The target was a glutaredoxin domain-containing protein from Pentapetalae.

Target sequence: MASSVAINSEPPTSSSSSKAVKELENPYEMVRQMASSNAVVLFSMSGCCMCTVAKRLLFGLGVGPTIIEVDHHSSGPDIQAVLFQISSDGQQPVPAIFVGGKFLGGIETLMACHINGTLVPLLKDAGALWL

Starting minibinder: NKKEMLKKNARVLLKQYKKYRKSPEFRELFRDIVEVFKEHFKKFLEEDGDDEELFELFFFFKFFLYFLNN

Co-folded model of the target and the binder:
């Protein structure tokens, strides 16, 4: 008995007419490129206490992250929107920490990784620490 | 609003404290965190001394750091 119904009548919109606009202006691709710019990248906002905490934690480990101040960046609103989406349960887009170009998490994840002893190995694997 | 973000972050810190208070690693990290919060609270209290919740949070973290060091 093979009564499988193949009535998927929602083909994707034709992509041949508007795909030429997908360049470096894609907010997700922009954030990905920024996040890959260093072994550790920290997205931050001025006046954010938890961003300062993240900076101090990383500096205390001997890590010099590339710090992107979202509220001073010309593409800040687009960056913030992307960060908000990738922090799926977070209400705050910053701090957002990337290690080796991969999203680690926000302040809660950073603290958890530090406390459980997994952060230093992650930083070493990304080349942020040279022991 | 930077002041409201500070209050929100302080509440998050209190939740983290409750979760990790028995961890020696957290206690050392917490000292640094409290110093950061104290400096930010001090700055906003100098600019807006009427905010009672911010004032209460500042004194909580100030006294708590004192007890951790003694």
């Amino acid at each position: 008995m093979a009564s499988s119904v193949a009535i998927n009548s929602e083909p994707p919109t034709s992509s041949s007419s508007s795909k030429a606009v997908k360049e470096l202006e894609n907010p997700y691709e922009m954030v990905r490129q920024m996040a890959s710019s260093n072994a550790v990248v920290l997205f931050s906002m001025s006046g954010c206490c938890m961003c300062t905490v993240a900076k101090r934690l990383l500096f205390g480990l001997g890590v010099g992250p590339t710090i992107i101040e979202v509220d001073h960046h010309s593409s800040g609103p687009d960056i913030q929107a992307v960060l908000f989406q990738i922090s799926s349960d977070g209400q705050q887009p910053v701090p957002a920490i990337f290690v080796g170009g991969k999203f680690l998490g926000g302040i809660e994840t950073l603290m958890a990784c530090h406390i459980n002893g997994t952060l230093v190995p992650l930083l070493k694997d990304a080349g942020a620490l040279w022991l | 609003n930077k002041k409201e973000m500070l209050k929100k972050n302080a509440r998050v810190l209190l939740k983290q404290y409750k979760k990790y208070r028995k961890s020696p690693e957290f206690r050392e990290l917490f000292r640094d965190i409290v110093e950061v919060f104290k400096e930010h609270f001090k700055k906003f209290l100098e600019e807006d001394g009427d905010d009672e919740e911010l004032f209460e949070l500042f004194f909580f973290f100030k006294f708590f750091l004192y007890f951790l060091n003694n």

All structures and effects on binding were computed, not measured.

## Trial 1

With p.Met5Arg/p.Ser23Glu/p.Phe37Leu, the binder was predicted to bind worse than its parent, the starting design. Binder Met5 had rested on target Cys48, and binder Phe37 on target Cys49 and Met50, while the loop serine only grazed target Ile115. The variant could not be placed reliably, but adding charge and removing a ring may both have been unfavorable at that sulfur-rich patch.

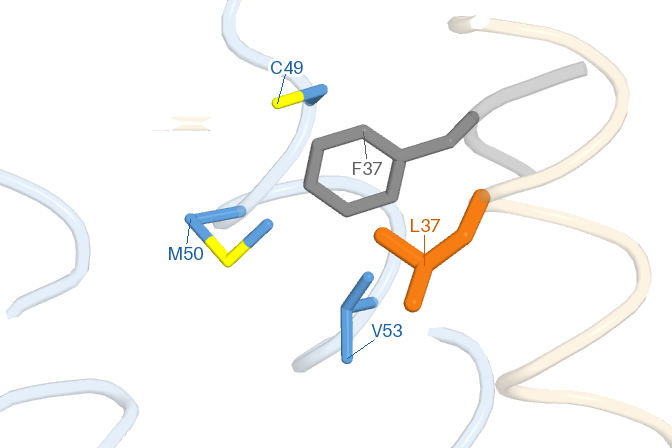
Binder p.Phe37Leu, with the old side chain in gray, the new one in orange, and target Cys49, Met50 and Val53 in blue. Throughout, dashed lines are the polar contacts of just the one model drawn; the text counts only contacts that most of the models share.

## Trial 2

Predicted affinity decreased with p.Tyr20Asp/p.Leu29Phe/p.Val36Ala. In the parent, the tyrosine had covered target Ile115, the leucine target Leu57 and Met111, and the valine target Thr52 and Arg56. No dependable complex emerged. A carboxylate beside a hydrophobic residue, a crowded ring and a gap left by alanine were all possible causes.

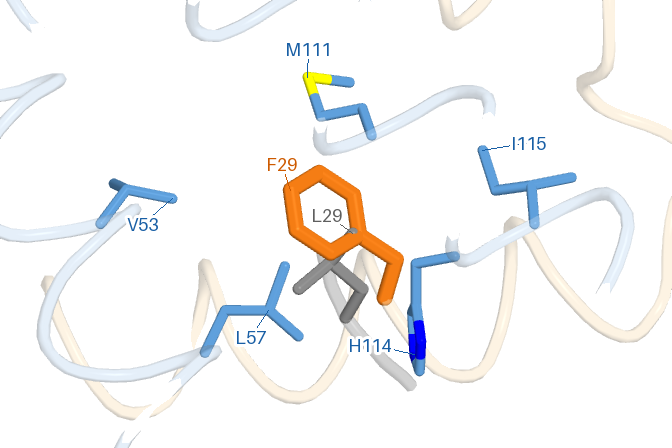
Binder p.Leu29Phe with target Val53, Leu57, Met111, His114 and Ile115.

## Trial 3

The p.Glu25Met/p.Phe37Leu/p.His40Asn variant was predicted to bind worse, and its position on the target was uncertain. Binder Phe37 and His40 had both leaned on target Cys49, whereas binder Glu25 hardly reached the target. Replacing both rings with smaller side chains probably left that cysteine less well covered.

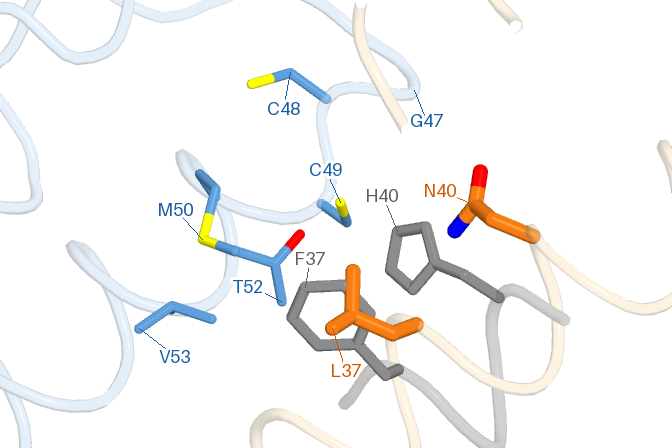
Binder p.Phe37Leu/p.His40Asn with target Gly47 through Met50, Thr52 and Val53.

## Trial 4

Introducing p.Glu25Gln/p.Val36Leu decreased predicted affinity. Binder Val36 had sat against target Thr52 and Arg56, where the longer leucine may have fitted poorly. Without a trustworthy model of the new contacts, the mutation at the more peripheral position 25 could not be ruled out.

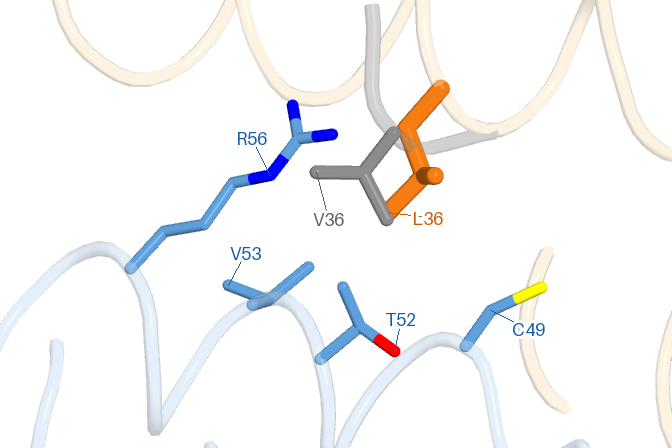
Binder p.Val36Leu with target Cys49, Thr52, Val53 and Arg56.

## Trial 5

The pair p.Lys2Glu/p.Ile33Phe gave a design predicted to bind worse. Binder Lys2 had only brushed target Ser46 and Gly47, while binder Ile33 lay directly against target Val53. A phenyl ring might have been too bulky there, although the charge reversal came with it and the binding mode was unresolved.

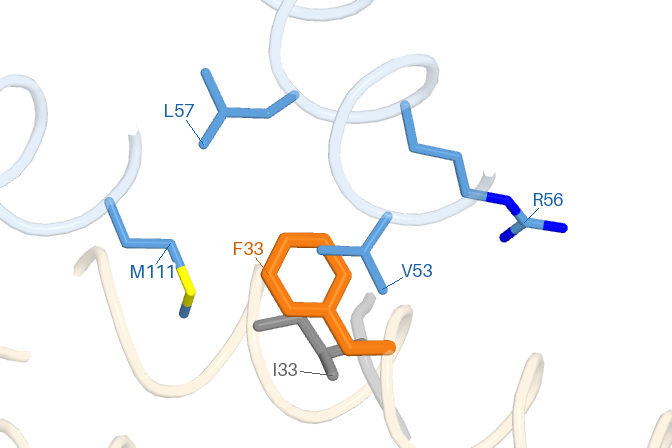
Binder p.Ile33Phe with target Val53, Arg56, Leu57 and Met111.

## Trial 6

With p.Lys8Asn/p.Asn9Leu/p.Leu13Glu/p.Phe37Ile, predicted affinity decreased, so the starting design remained the parent. Binder Asn9 had touched target Met50 and hydrogen-bonded to target Gln92, a bond that a leucine side chain cannot make. The set also put a charge near target Met50 and removed the ring at binder position 37. No convincing complex was available to distinguish these explanations.

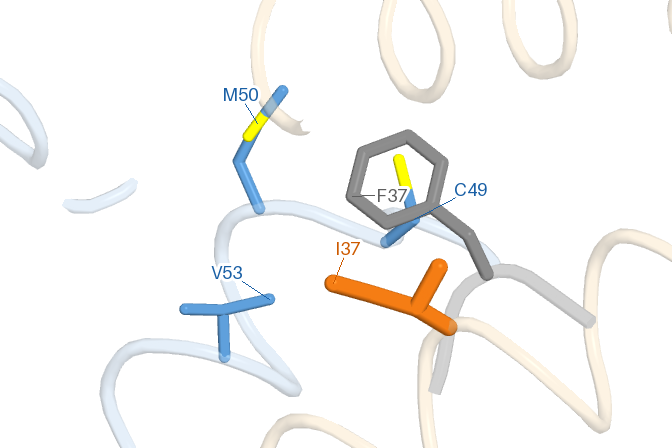
Binder p.Phe37Ile with target Cys49, Met50 and Val53.

## Trial 7

With p.Asn9His/p.Gln16Phe/p.His40Phe, predicted affinity increased, and this design became the parent. Binder Gln16 had packed only against target Met111, but phenylalanine also reached target Glu108, Ala112 and Ile115. Binder Phe40 spread over target Gly47, Cys48 and Cys49, where histidine had covered just the last.

Binder His9 stayed on target Met50 without the hydrogen bond to target Gln92, and binder Phe26 lost target Met111. Broader nonpolar burial by the two new phenyl rings plausibly outweighed those losses, though no mutation was tested alone.

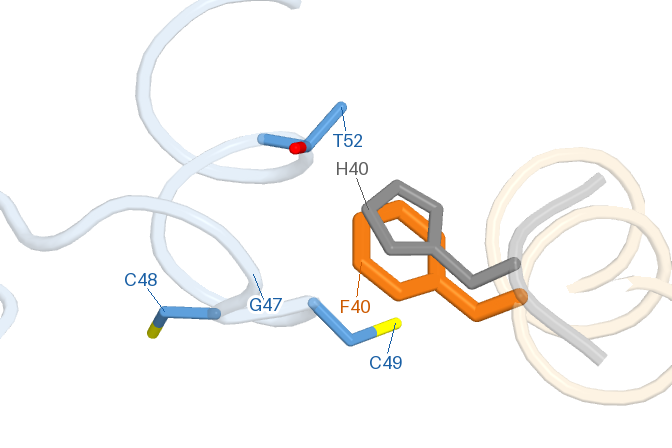
Binder p.His40Phe with target Gly47, Cys48, Cys49 and Thr52.

## Trial 8

The p.Val12Leu/p.Glu25Ala variant was predicted to bind better and was carried forward. Binder Leu12 met target Met50 and Glu108, as valine had, and its extra carbon may have filled the space more fully. Binder Ala25 skimmed target His114 as well as Ile115, and alanine also favors helices. The gain came despite binder Phe16 slipping off target Ala112 and Ile115.

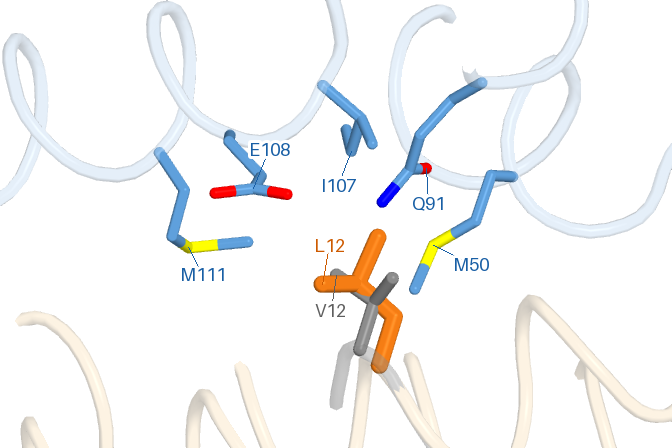
Binder p.Val12Leu with target Met50, Gln91, Ile107, Glu108 and Met111.

## Trial 9

Predicted affinity decreased after p.Lys2Ala/p.Phe26Tyr. Binder Tyr26 kept the contacts with target Met111 and Ile115, binder position 2 lost a faint touch on target Ser46, and binder His9 gained target Cys49. These shifts did not explain the result, although a hydroxyl in nonpolar surroundings could have carried a desolvation cost.

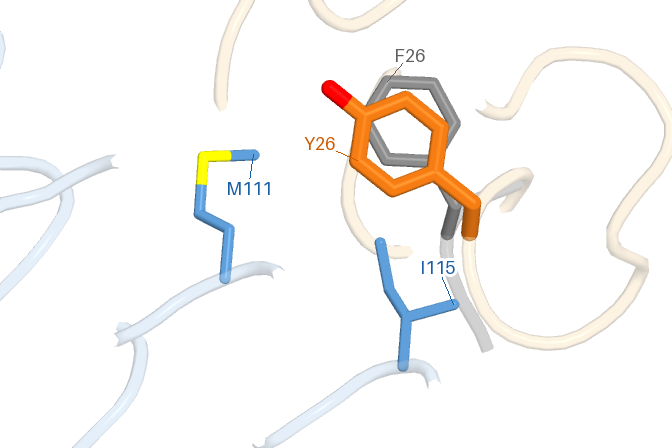
Binder p.Phe26Tyr with target Met111 and Ile115.

## Trial 10

The design carrying p.Leu13Trp/p.Phe16Gln/p.Asp32Glu/p.Ile33Val was predicted to bind far worse. Binder Phe16 had bridged target Met50, Ile107, Glu108 and Met111, and glutamine retained only the last. That loss was a likely contributor, consistent with trial 7, but it was not isolated.

The smaller binder Val33 still touched target Val53, and binder Met5 left target Gln92. Binder Trp13 now packed against target Met50 and Met111, and binder Glu32 formed a salt bridge with target Arg56, yet these additions did not rescue the design.

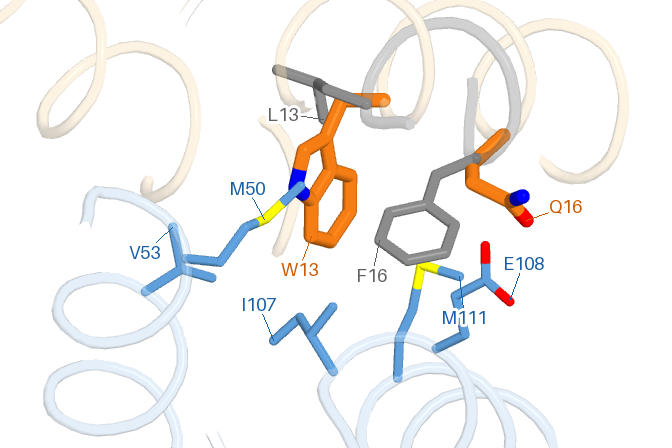
Binder p.Phe16Gln/p.Leu13Trp with target Met50, Val53, Ile107, Glu108 and Met111.

## Trial 11

Introducing p.Leu6Val/p.His9Ser/p.Asp32Ser decreased predicted affinity. Binder Val6 scarcely reached target Cys49, which leucine had covered. Binder Ser9 still met target Met50, and binder position 32 remained marginal to target Arg56. Shorter side chains at 6 and 9 probably loosened the fit, even though binder Leu13 and Phe16 gained packing on target Met50 and Ile115, respectively.

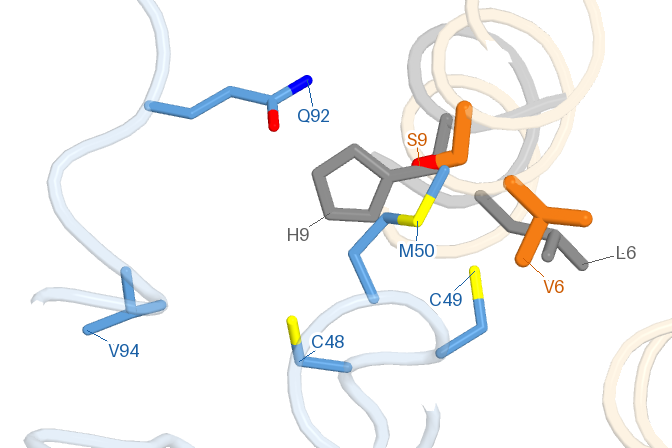
Binder p.His9Ser/p.Leu6Val with target Cys48, Cys49, Met50, Gln92 and Val94.

## Trial 12

With p.Leu12Ile/p.Lys15Arg/p.Glu28Arg/p.Val36Ile, predicted affinity was essentially unchanged, and the parent was kept. Binder Arg15 turned a glancing contact with target Glu108 into a salt bridge, and binder Ile36 added target Val53. However, binder Ile12 lost target Met50, and binder position 28 made no lasting contact either way. Gains and losses may have cancelled.

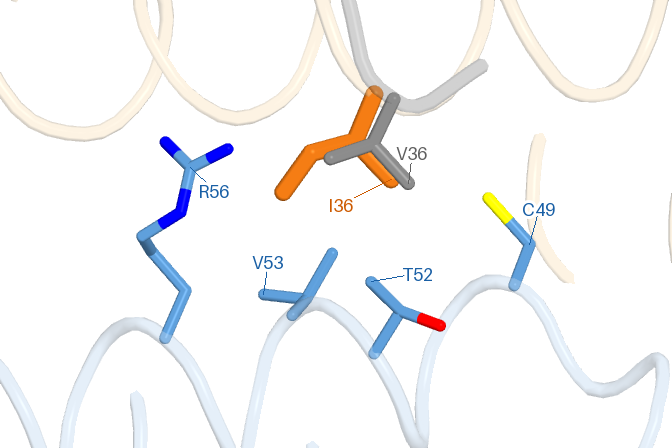
Binder p.Val36Ile with target Cys49, Thr52, Val53 and Arg56.

## Trial 13

The pair p.Ser23Ala/p.Leu45Lys increased predicted affinity and was retained. Binder position 23, in the loop, still only grazed target Ile115, and binder position 45, in helix 2, stayed outside the interface. Target Gln92 traded packing with binder Met5 for a hydrogen bond with binder His9, which suggested an indirect effect on how the binder was seated.

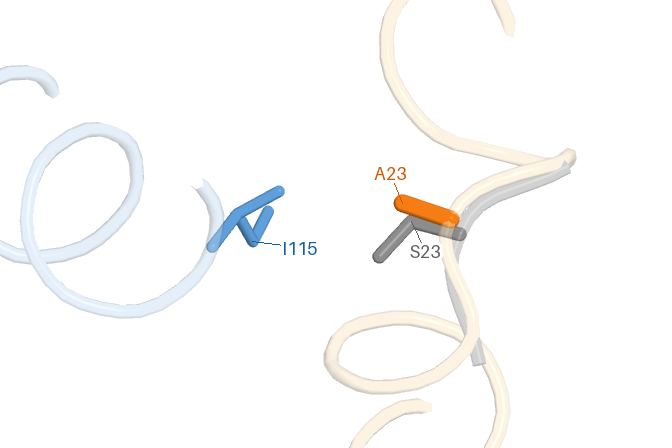
Binder p.Ser23Ala with target Ile115.

## Trial 14

The p.Leu6Tyr/p.Lys15Arg variant was predicted to bind worse. Binder Tyr6 stayed on target Cys49, and arginine merely preserved a salt bridge to target Glu108 that lysine already made in this parent. Binder Leu12 and Phe16 both left target Met50, and the latter also target Ile107, while they picked up contacts among target Met111, Ala112 and Ile115. The larger side chains may have nudged helix 1 out of place.

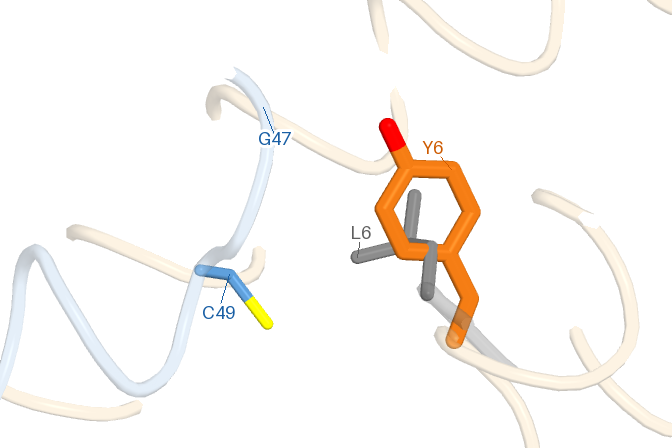
Binder p.Leu6Tyr with target Gly47 and Cys49.

## Trial 15

Predicted affinity increased with p.Lys22Gly/p.Arg27Gln/p.Asp48Glu/p.Phe60Leu, giving a new parent. These binder positions, spread over the loop and helices 2 and 3, had no persistent target contact before or after, so contacts offered no explanation. An easier turn with glycine or better helix formation with glutamate was conceivable.

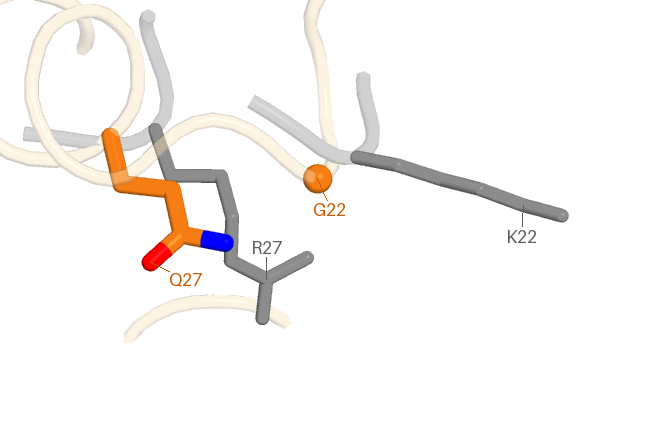
Binder p.Lys22Gly/p.Arg27Gln, with no target residue near enough to draw.

## Trial 16

The p.Leu14Ile/p.Ala23Ser/p.Val36Thr variant was predicted to bind about as well as the parent and was not adopted. Binder Thr36 kept valine's packing on target Thr52 and Val53, and hydrogen-bonded to target Arg56 instead of packing against it, perhaps an even exchange. Binder position 14 stayed off the interface, position 23 stayed at its edge, and binder His9 lost target Cys49.

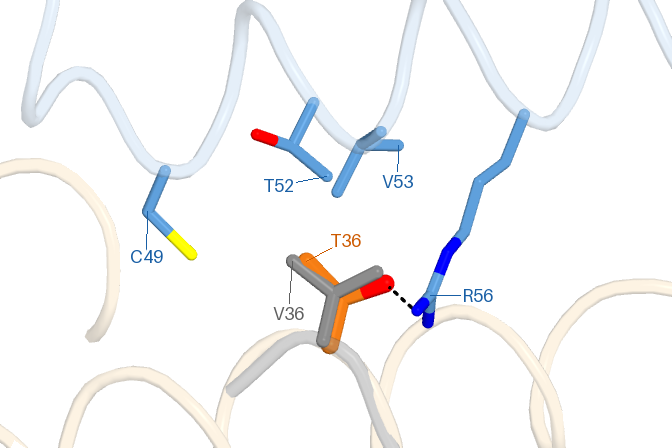
Binder p.Val36Thr with target Cys49, Thr52, Val53 and Arg56.

## The best design and its lessons

The overall best came from trial 15 and also carried the mutations of trials 7, 8 and 13. It was predicted to bind far better than the starting design, with a confidently modelled interface.

Its sequence: NKKEMLKKHARLLLKFYKKYRGAPAFQELFRDIVEVFKEFFKKFKEEEGDDEELFELFFLFKFFLYFLNN

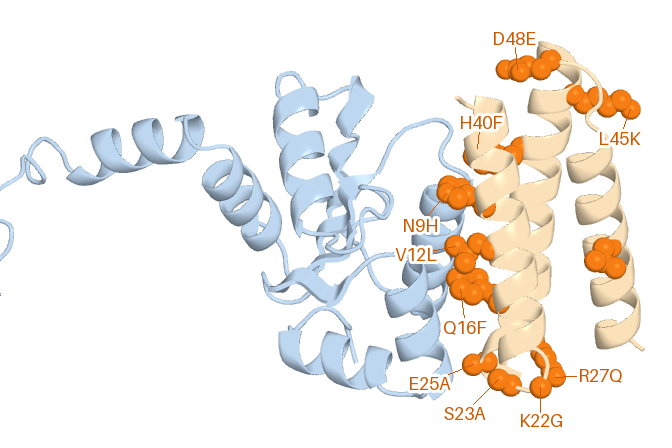
The whole final complex, with the target in pale blue, the binder in pale orange, and side chains that differ from the start as orange spheres.

The predictions favored broad, mostly nonpolar coverage of two target patches by binder helices 1 and 2. The patch from target Gly47 to Met50 was covered by binder Met5, Leu6 and Leu12 and the rings of Phe37 and Phe40. Binder His9 added packing there, plus hydrogen bonds to target Gln92 and the target Met50 backbone.

The target helix from Ile107 to Ile115 was met by the binder aromatics Phe16, Tyr20 and Phe26, with the small Ala25 at the edge and Lys15 paired with target Glu108. Binder Phe16 linked both patches. Along target Thr52, Val53, Arg56 and Leu57, the models favored medium aliphatic side chains at binder positions 29 and 33, and a beta-branched one at 36, where isoleucine and threonine also appeared tolerated.

Because mutations always came in groups, the warnings were tentative. The predictions argued against removing rings at binder positions 16, 20 and 37, replacing Leu6 with valine or tyrosine, adding a hydroxyl at 26, or putting phenylalanine at 29 or 33. They favored keeping target Met50 well covered over adding salt bridges.